# A nanobody against an SCP2 domain, mutation by mutation

Our target is an SCP2 domain-containing protein from Ectobacillus: MISLLQSFAMHAQGQEHLKPLLPKQERAVSFRFGGESCTIRLSQQGITVSEGEESVEVVTVQQEEDLQKLLAGAVRMQPLLRRKGMVYTGTYRTLLLLESLFYVSQPLEQGA

Our starting binder is this nanobody: EVQLVESGGGLVQAGGSLRLSCVASGIISSLNFMAWYRQPPGNERDWVATILGDFTIYADSVKGRFTVSRDNAKNTLYLQMNSLEPEDTATYYCWDRDRNIWGQGTLVTVSS

Modelled complex:
């Protein structure tokens, strides 16, 4: 799971339309999935993923498949929160940042 | 300039199988975020499957029937489709997220 998130972070870093949305001061969000955890750090300097729970702002993933679908752009974060596929503890400001981050997995508006 | 070309579509009876290919004109690696989408006649383009590194994920409607894979030596993404149903009738597109490019599509028609 952490290697998938690291690959996603590398992809997200290359997305020019995301860069203006990234904060100047680093924000950290931890993800729990089963017995594992990792922390995503987001700023205009970059996006990194490390092992361990290092933030008080936490996303708990009930099913690993839901995180995979989110990273693939197959679902959006708000529906997952509403049906409790994910549980988020943190500020609303960070939640909005996460939604912007995961939106990079959506195809651009034009097909082909 | 990288281009994607899908092939392998055609007419098949319900319960049959097809293997779609997506050949890239440039290098595809395990770090590429790639996906299959499909557009049923008169409908919007729907996500089918995604591959990123060793991770593969599928839409619920195709899970257990479809398999996505990649052959980096041939710069080719595959979609093996088994137990096809009439609802699988669509134009199938491959997508390279990192470069934000689509193939031209290949038509799959599943008759009852």
């Amino acid at each position: 799971m952490i290697s998938l998130l690291q690959s996603f972070a590398m992809h997200a870093q290359g997305q020019e339309h995301l860069k203006p949305l990234l904060p100047k001061q680093e924000r950290a969000v931890s993800f729990r999935f089963g017995g594992e955890s990792c922390t995503i750090r987001l700023s205009q300097q970059g996006i990194t993923v490390s092992e361990g729970e290092e933030s008080v702002e936490v996303v708990t993933v009930q099913q690993e498949e839901d995180l995979q679908k989110l990273l693939a752009g197959a679902v959006r974060m708000q529906p997952l929160l509403r049906r409790k596929g994910m549980v988020y503890t943190g500020t609303y400001r960070t939640l909005l940042l996460l939604e912007s981050l995961f939106y990079v997995s959506q195809p651009l508006e034009q097909g082909a | 300039e990288v281009q994607l070309v899908e092939s392998g579509g055609g007419l098949v009876q319900a319960g049959g199988s097809l293997r779609l290919s997506c050949v890239a004109s440039g290098i595809i690696s395990s770090l590429n975020f790639m996906a299959w989408y499909r557009q049923p006649p008169g409908n919007e383009r729907d996500w089918v499957a995604t591959i990123l590194g060793d991770f593969t994920i599928y839409a619920d409607s195709v899970k257990g029937r479809f398999t996505v894979s990649r052959d980096n030596a041939k710069n080719t993404l595959y979609l093996q489709m088994n137990s096809l149903e009439p609802e699988d009738t669509a134009t199938y597109y491959c997508w390279d997220r990192d470069r934000n490019i689509w193939g031209q599509g290949t038509l799959v028609t599943v008759s009852s």

Let's begin with the site, numbering each chain sequentially rather than by an antibody scheme. The binder's CDR2 lies against the target's helical residues L4, S7, Q68 and A72, and F33 of CDR1 also touches A72. In CDR3, R97 and D98 hydrogen bond to target H11, while N100 rests on L108. The nanobody's framework covers target A74 and P107 and forms salt bridges with E65 and K69.

Every structure we discuss is a model, and every binding outcome is a prediction drawn from such models. Each mutant is built on the best design so far and compared with it.

## F33->N + R97->H

With F33->N + R97->H, predicted binding is far weaker. Originally, binder F33 packs on target A72, and R97 hydrogen bonds to H11 and the V104 backbone. Both replacements are smaller and may fall short of those partners, but the mutant has no reliable pose to check. We keep the starting design.

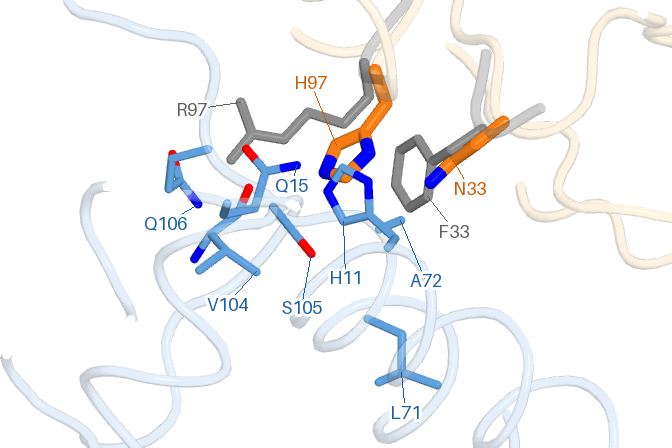
R97->H + F33->N overlaid on the earlier pose near target H11, A72 and V104, with old side chains gray, new ones orange and target residues blue. Here and below, any dashes link polar atoms that lie close in one sampled model; the text goes by what most predictions agree on, which may be fewer bonds.

## L52->F + R97->E

Computed binding goes down sharply for L52->F + R97->E. Binder L52 normally sits against target L4 and S7, where a ring might be too bulky. Glutamate at 97 reverses the charge and cannot donate arginine's hydrogen bond to a backbone carbonyl. The model finds no convincing placement, and we discard the pair.

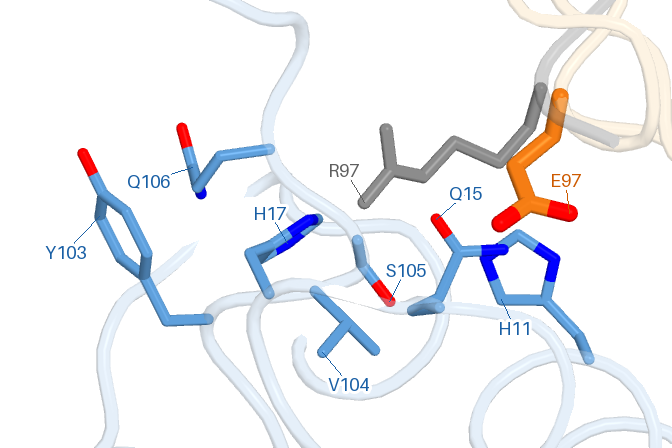
R97->E superimposed on the earlier pose, near target H11, V104 and S105.

## F33->Y + R97->L

The pair F33->Y + R97->L is predicted to destabilize the complex greatly. Tyrosine only adds a hydroxyl to the ring beside target A72, whereas leucine removes all of the binder arginine's side-chain hydrogen bonding. That makes position 97 the likelier culprit, though an uncertain pose cannot confirm it. Neither mutation stays.

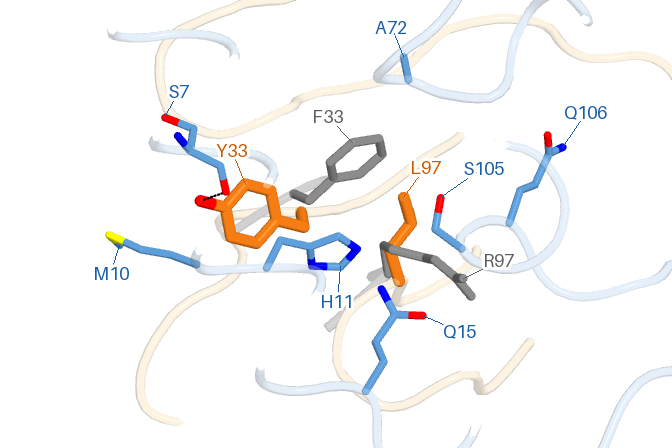
R97->L + F33->Y, with target H11, A72 and S105.

## F55->D + I57->V

Moving to CDR2, F55->D + I57->V is computed to be highly unfavorable. In the starting binder, F55 packs on target L4 and I57 on Q68. Aspartate puts a charge next to a leucine, and valine trims away a carbon. Lost packing is plausible, but no dependable arrangement emerges, so we leave both behind.

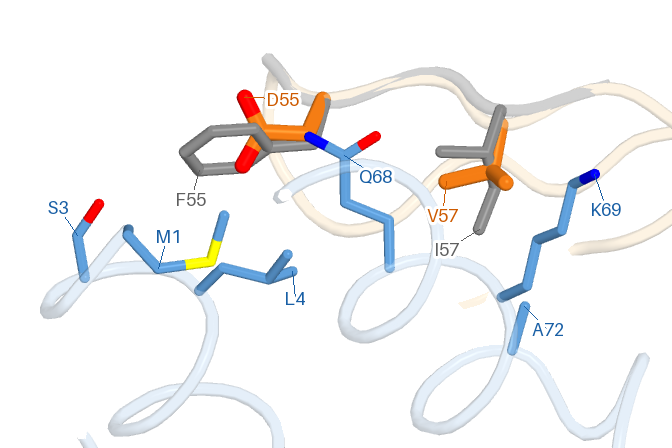
F55->D + I57->V placed on the earlier pose, beside target L4 and Q68.

## F55->M + D98->S

For F55->M + D98->S, predicted binding is much weaker. Methionine replaces the flat ring against target L4 with a flexible chain, and serine replaces the aspartate that hydrogen bonds to target H11. With the docking unresolved, we cannot divide the cost between them. The starting design stands.

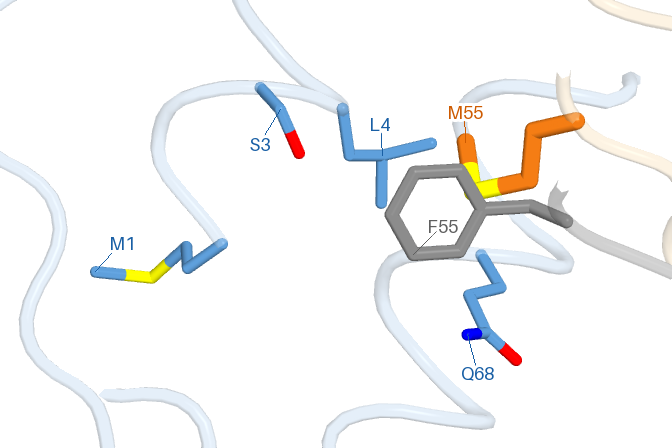
F55->M, with target S3, L4 and Q68.

## F33->V + R97->Y

Computed binding goes down a long way with F33->V + R97->Y. Valine offers target A72 less surface, and a rigid, neutral tyrosine probably cannot follow arginine's path among H11, V104 and S105. There is no trustworthy model of the new contacts, and the mutant is set aside.

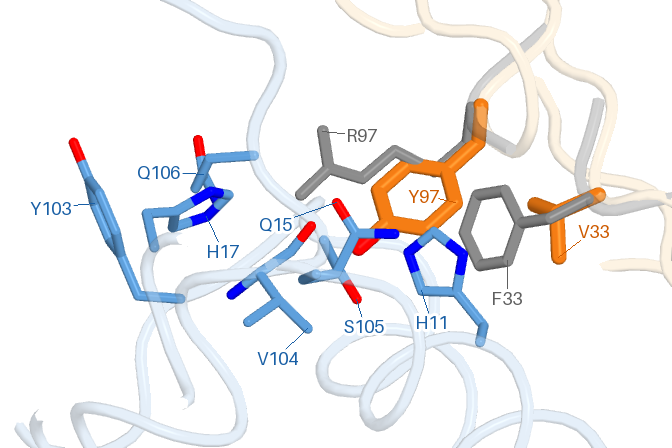
R97->Y + F33->V mapped onto the earlier pose, near target H11, V104 and S105.

## S29->D + F55->H

With S29->D + F55->H, predicted binding is stronger. Binder position 29 makes no steady contact before or after. Histidine at 55 still packs on target L4 and adds a hydrogen bond to S3, while binder D98 gains packing on H11. A polar ring seems well suited to a leucine with a serine next door, although the mutations are not tested separately. We carry both forward.

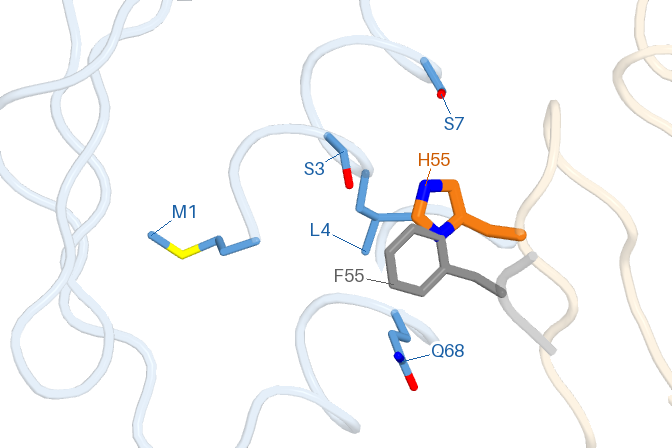
F55->H, with target S3, L4 and S7.

## R97->N + N100->D

The combination R97->N + N100->D is predicted to destabilize the complex severely. Binder N97 retains the hydrogen bond to the target's V104 backbone and packs on H11, but gives up packing on V104 and S105. D100 stays against L108 and adds a hydrogen bond to its backbone, while binder W47 loses K69.

These exchanges hardly explain so large a drop. The shift toward negative charge in CDR3 may contribute. We keep neither mutation.

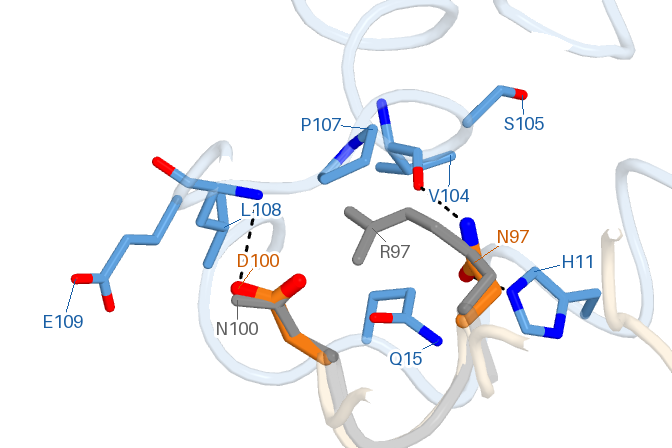
R97->N + N100->D, with target H11, V104, S105 and L108.

## D98->S + N100->R

Computed binding goes up with D98->S + N100->R. Binder S98 gives up the hydrogen bond to target H11 and only grazes H11 and Q15. Meanwhile R100 keeps the packing on L108, lies against H17, and hydrogen bonds to both H17 and the V104 backbone. Arginine's length and polar tip plausibly let it span this stretch.

The rest of the binder adjusts too. R97 leaves target V104 and now hydrogen bonds to H11 and the backbone of L71 and A72. L52 gains L71, I57 gains A72, and H55 hydrogen bonds to the L4 backbone. Notice that D98->S also appeared with F55->M, to the opposite overall effect, so we credit the pair. This becomes the best design so far.

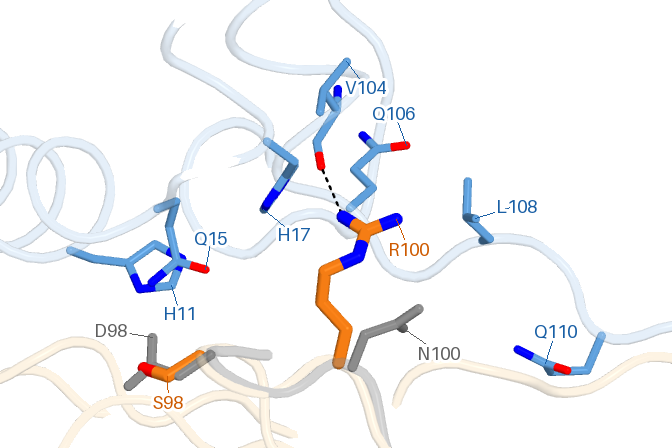
N100->R + D98->S, with target H11, H17, V104 and L108.

## F33->P + L52->F

Predicted binding is far weaker for F33->P + L52->F. In the best design so far, binder F33 rests on target H11, and L52 fits among S7, F8 and L71. Proline removes the aromatic ring and constrains the backbone, while phenylalanine may crowd leucine's niche. The mutant's placement is too doubtful to tell, and we drop it.

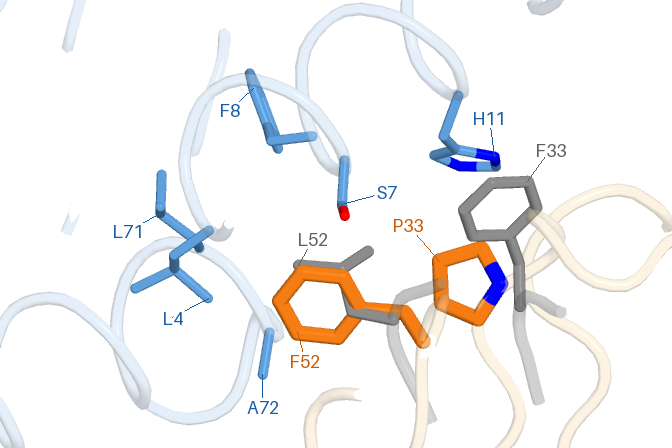
L52->F + F33->P, with target S7, F8, H11 and L71.

## R97->K + R100->N

The mutant R97->K + R100->N is computed to be unfavorable. Binder K97 hydrogen bonds to the backbone of target A72 and S105 but loses H11 and L71. N100 holds no steady contact where arginine spanned H17, V104 and L108. Binder F33 picks up F8, and L52 loses L71. Lysine appears to do only part of arginine's job, though the loss at 100 could also explain the decline. Both arginines stay.

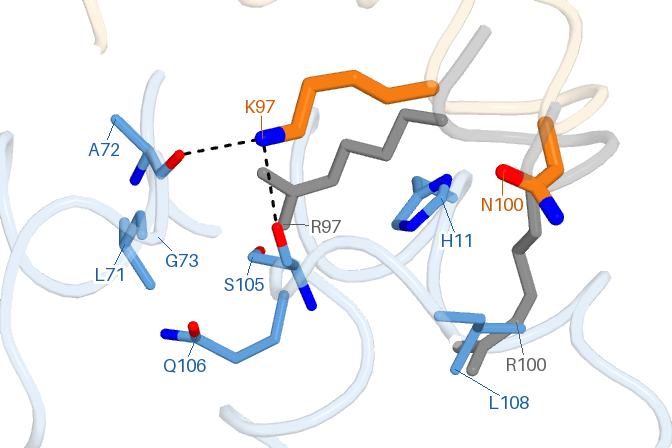
R97->K + R100->N, with target H11, A72, S105 and L108.

## R97->Y + R100->D

Computed binding goes down steeply for R97->Y + R100->D. This removes both arginines that tie CDR3 to the target's H11, H17 and nearby backbone, and adds a negative charge. Losing those hydrogen bonds is a reasonable explanation, but the model cannot settle on a complex. We move on without this pair.

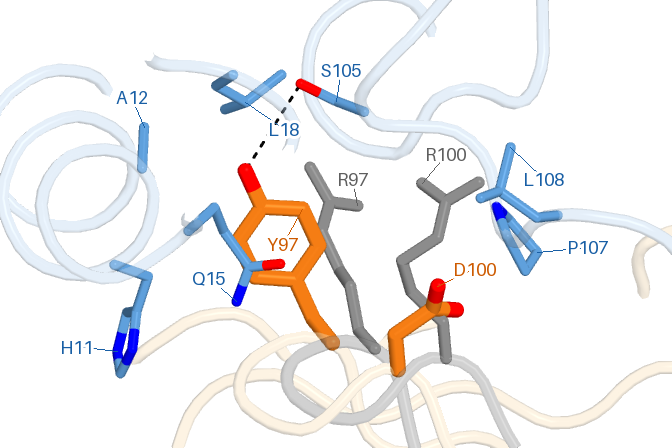
R97->Y + R100->D, with target H11, S105 and L108.

## F33->R + I57->R

Introducing F33->R + I57->R is predicted to destabilize the complex substantially. Binder F33 packs on target H11, and I57 on Q68 and A72. Long, charged side chains may be hard to accommodate at these packing positions, although we have no credible pose to inspect. The best design so far is unchanged.

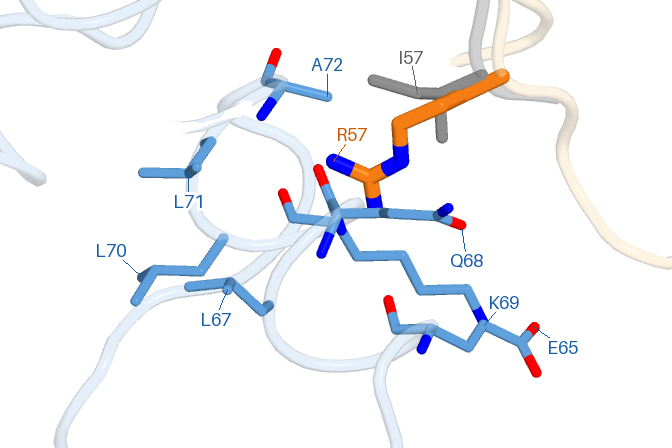
I57->R overlaid on the earlier pose, near target Q68, K69 and A72.

## L52->N + R100->K

With L52->N + R100->K, predicted binding is much weaker. Asparagine brings a polar amide to the binder position facing target F8 and L71. Lysine keeps the charge at 100 but lacks arginine's broad tip for bridging H17 and V104. The binding geometry is uncertain, either mutation could be responsible, and neither is kept.

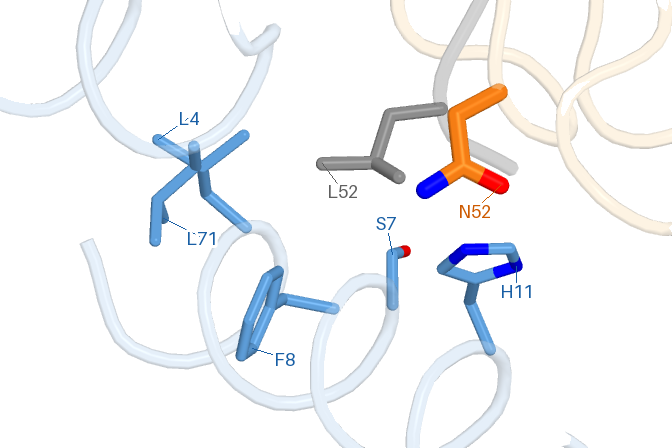
L52->N superimposed on the earlier pose, near target S7, F8 and L71.

## D29->S + R100->N

Reverting two positions with D29->S + R100->N makes computed binding go down. Binder position 29 has no lasting contact either way. N100 lets go of target H17, V104 and L108, and binder I57 loses A72. Both mutants carrying R100->N decline, which points toward arginine's reach without strictly isolating it. We retain D29 and R100.

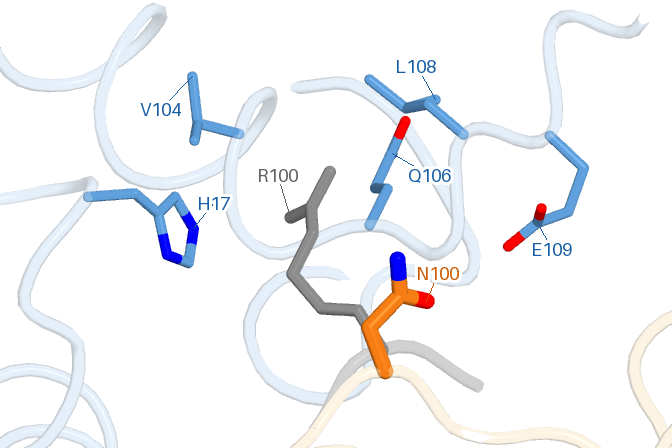
R100->N, with target H17, V104 and L108.

## N32->D + H55->K

The pair N32->D + H55->K is computed to be strongly unfavorable. Binder position 32 has no steady target partner in either form. K55 still packs on target L4 but loses histidine's hydrogen bonds to S3 and the L4 backbone. Further away, binder I57 loses A72, and R97 loses its hydrogen bond to H11. A compact ring may help seat the whole interface, though D32 could act indirectly. We adopt neither.

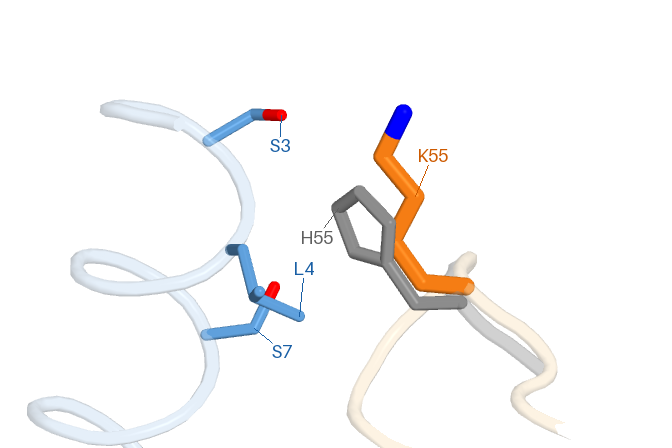
H55->K, with target S3, L4 and S7.

## The final design and what the target wants

The best design overall carries S29->D + F55->H + D98->S + N100->R: EVQLVESGGGLVQAGGSLRLSCVASGIIDSLNFMAWYRQPPGNERDWVATILGDHTIYADSVKGRFTVSRDNAKNTLYLQMNSLEPEDTATYYCWDRSRRIWGQGTLVTVSS

Its predicted binding is far stronger than the starting nanobody's, and its modeled interface is moderately confident.

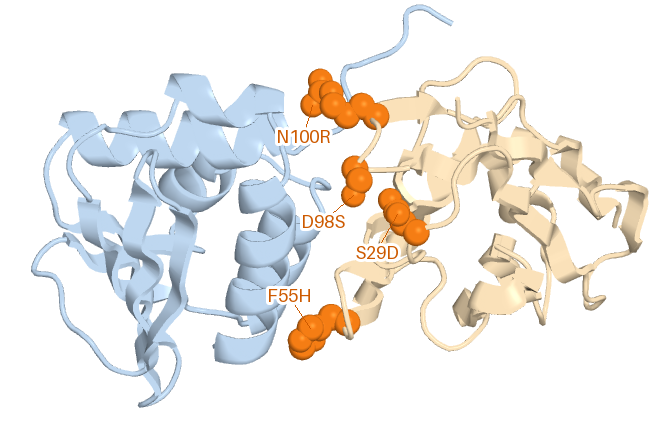
The whole final complex, with the target pale blue, the binder pale orange and the side chains that differ from the start as orange spheres.

So what do the predictions favor? Since every mutant changes two residues, our answers are inferences. In CDR3, they favor long hydrogen bond donors: binder R97 for target H11 and the L71 and A72 backbone, and R100 for H17 and the V104 backbone, with packing on L108. In CDR2, they favor a small polar ring at 55, where histidine serves both S3 and L4. Packing comes from the binder's aromatic F33 against H11, and from aliphatic L52 against F8 and L71 and I57 against Q68 and A72. Binder D29 and S98 come along with little or no contact, so their own value is unclear.

Around these, the binder's Y37, W95 and W102 cover target P107, W47 covers K69, A72 and A74, and D60 and K63 pair with K69 and E65. These positions are never varied, so their importance is untested.

The predictions argue against replacing either arginine, even with lysine, against acidic or flexible side chains at 55, and against ringed or polar substitutes at 52. No mutant that changes F33 or I57 comes out ahead. They favor keeping that packing intact, with hydrogen bond donors that reach the target's histidines and exposed backbone.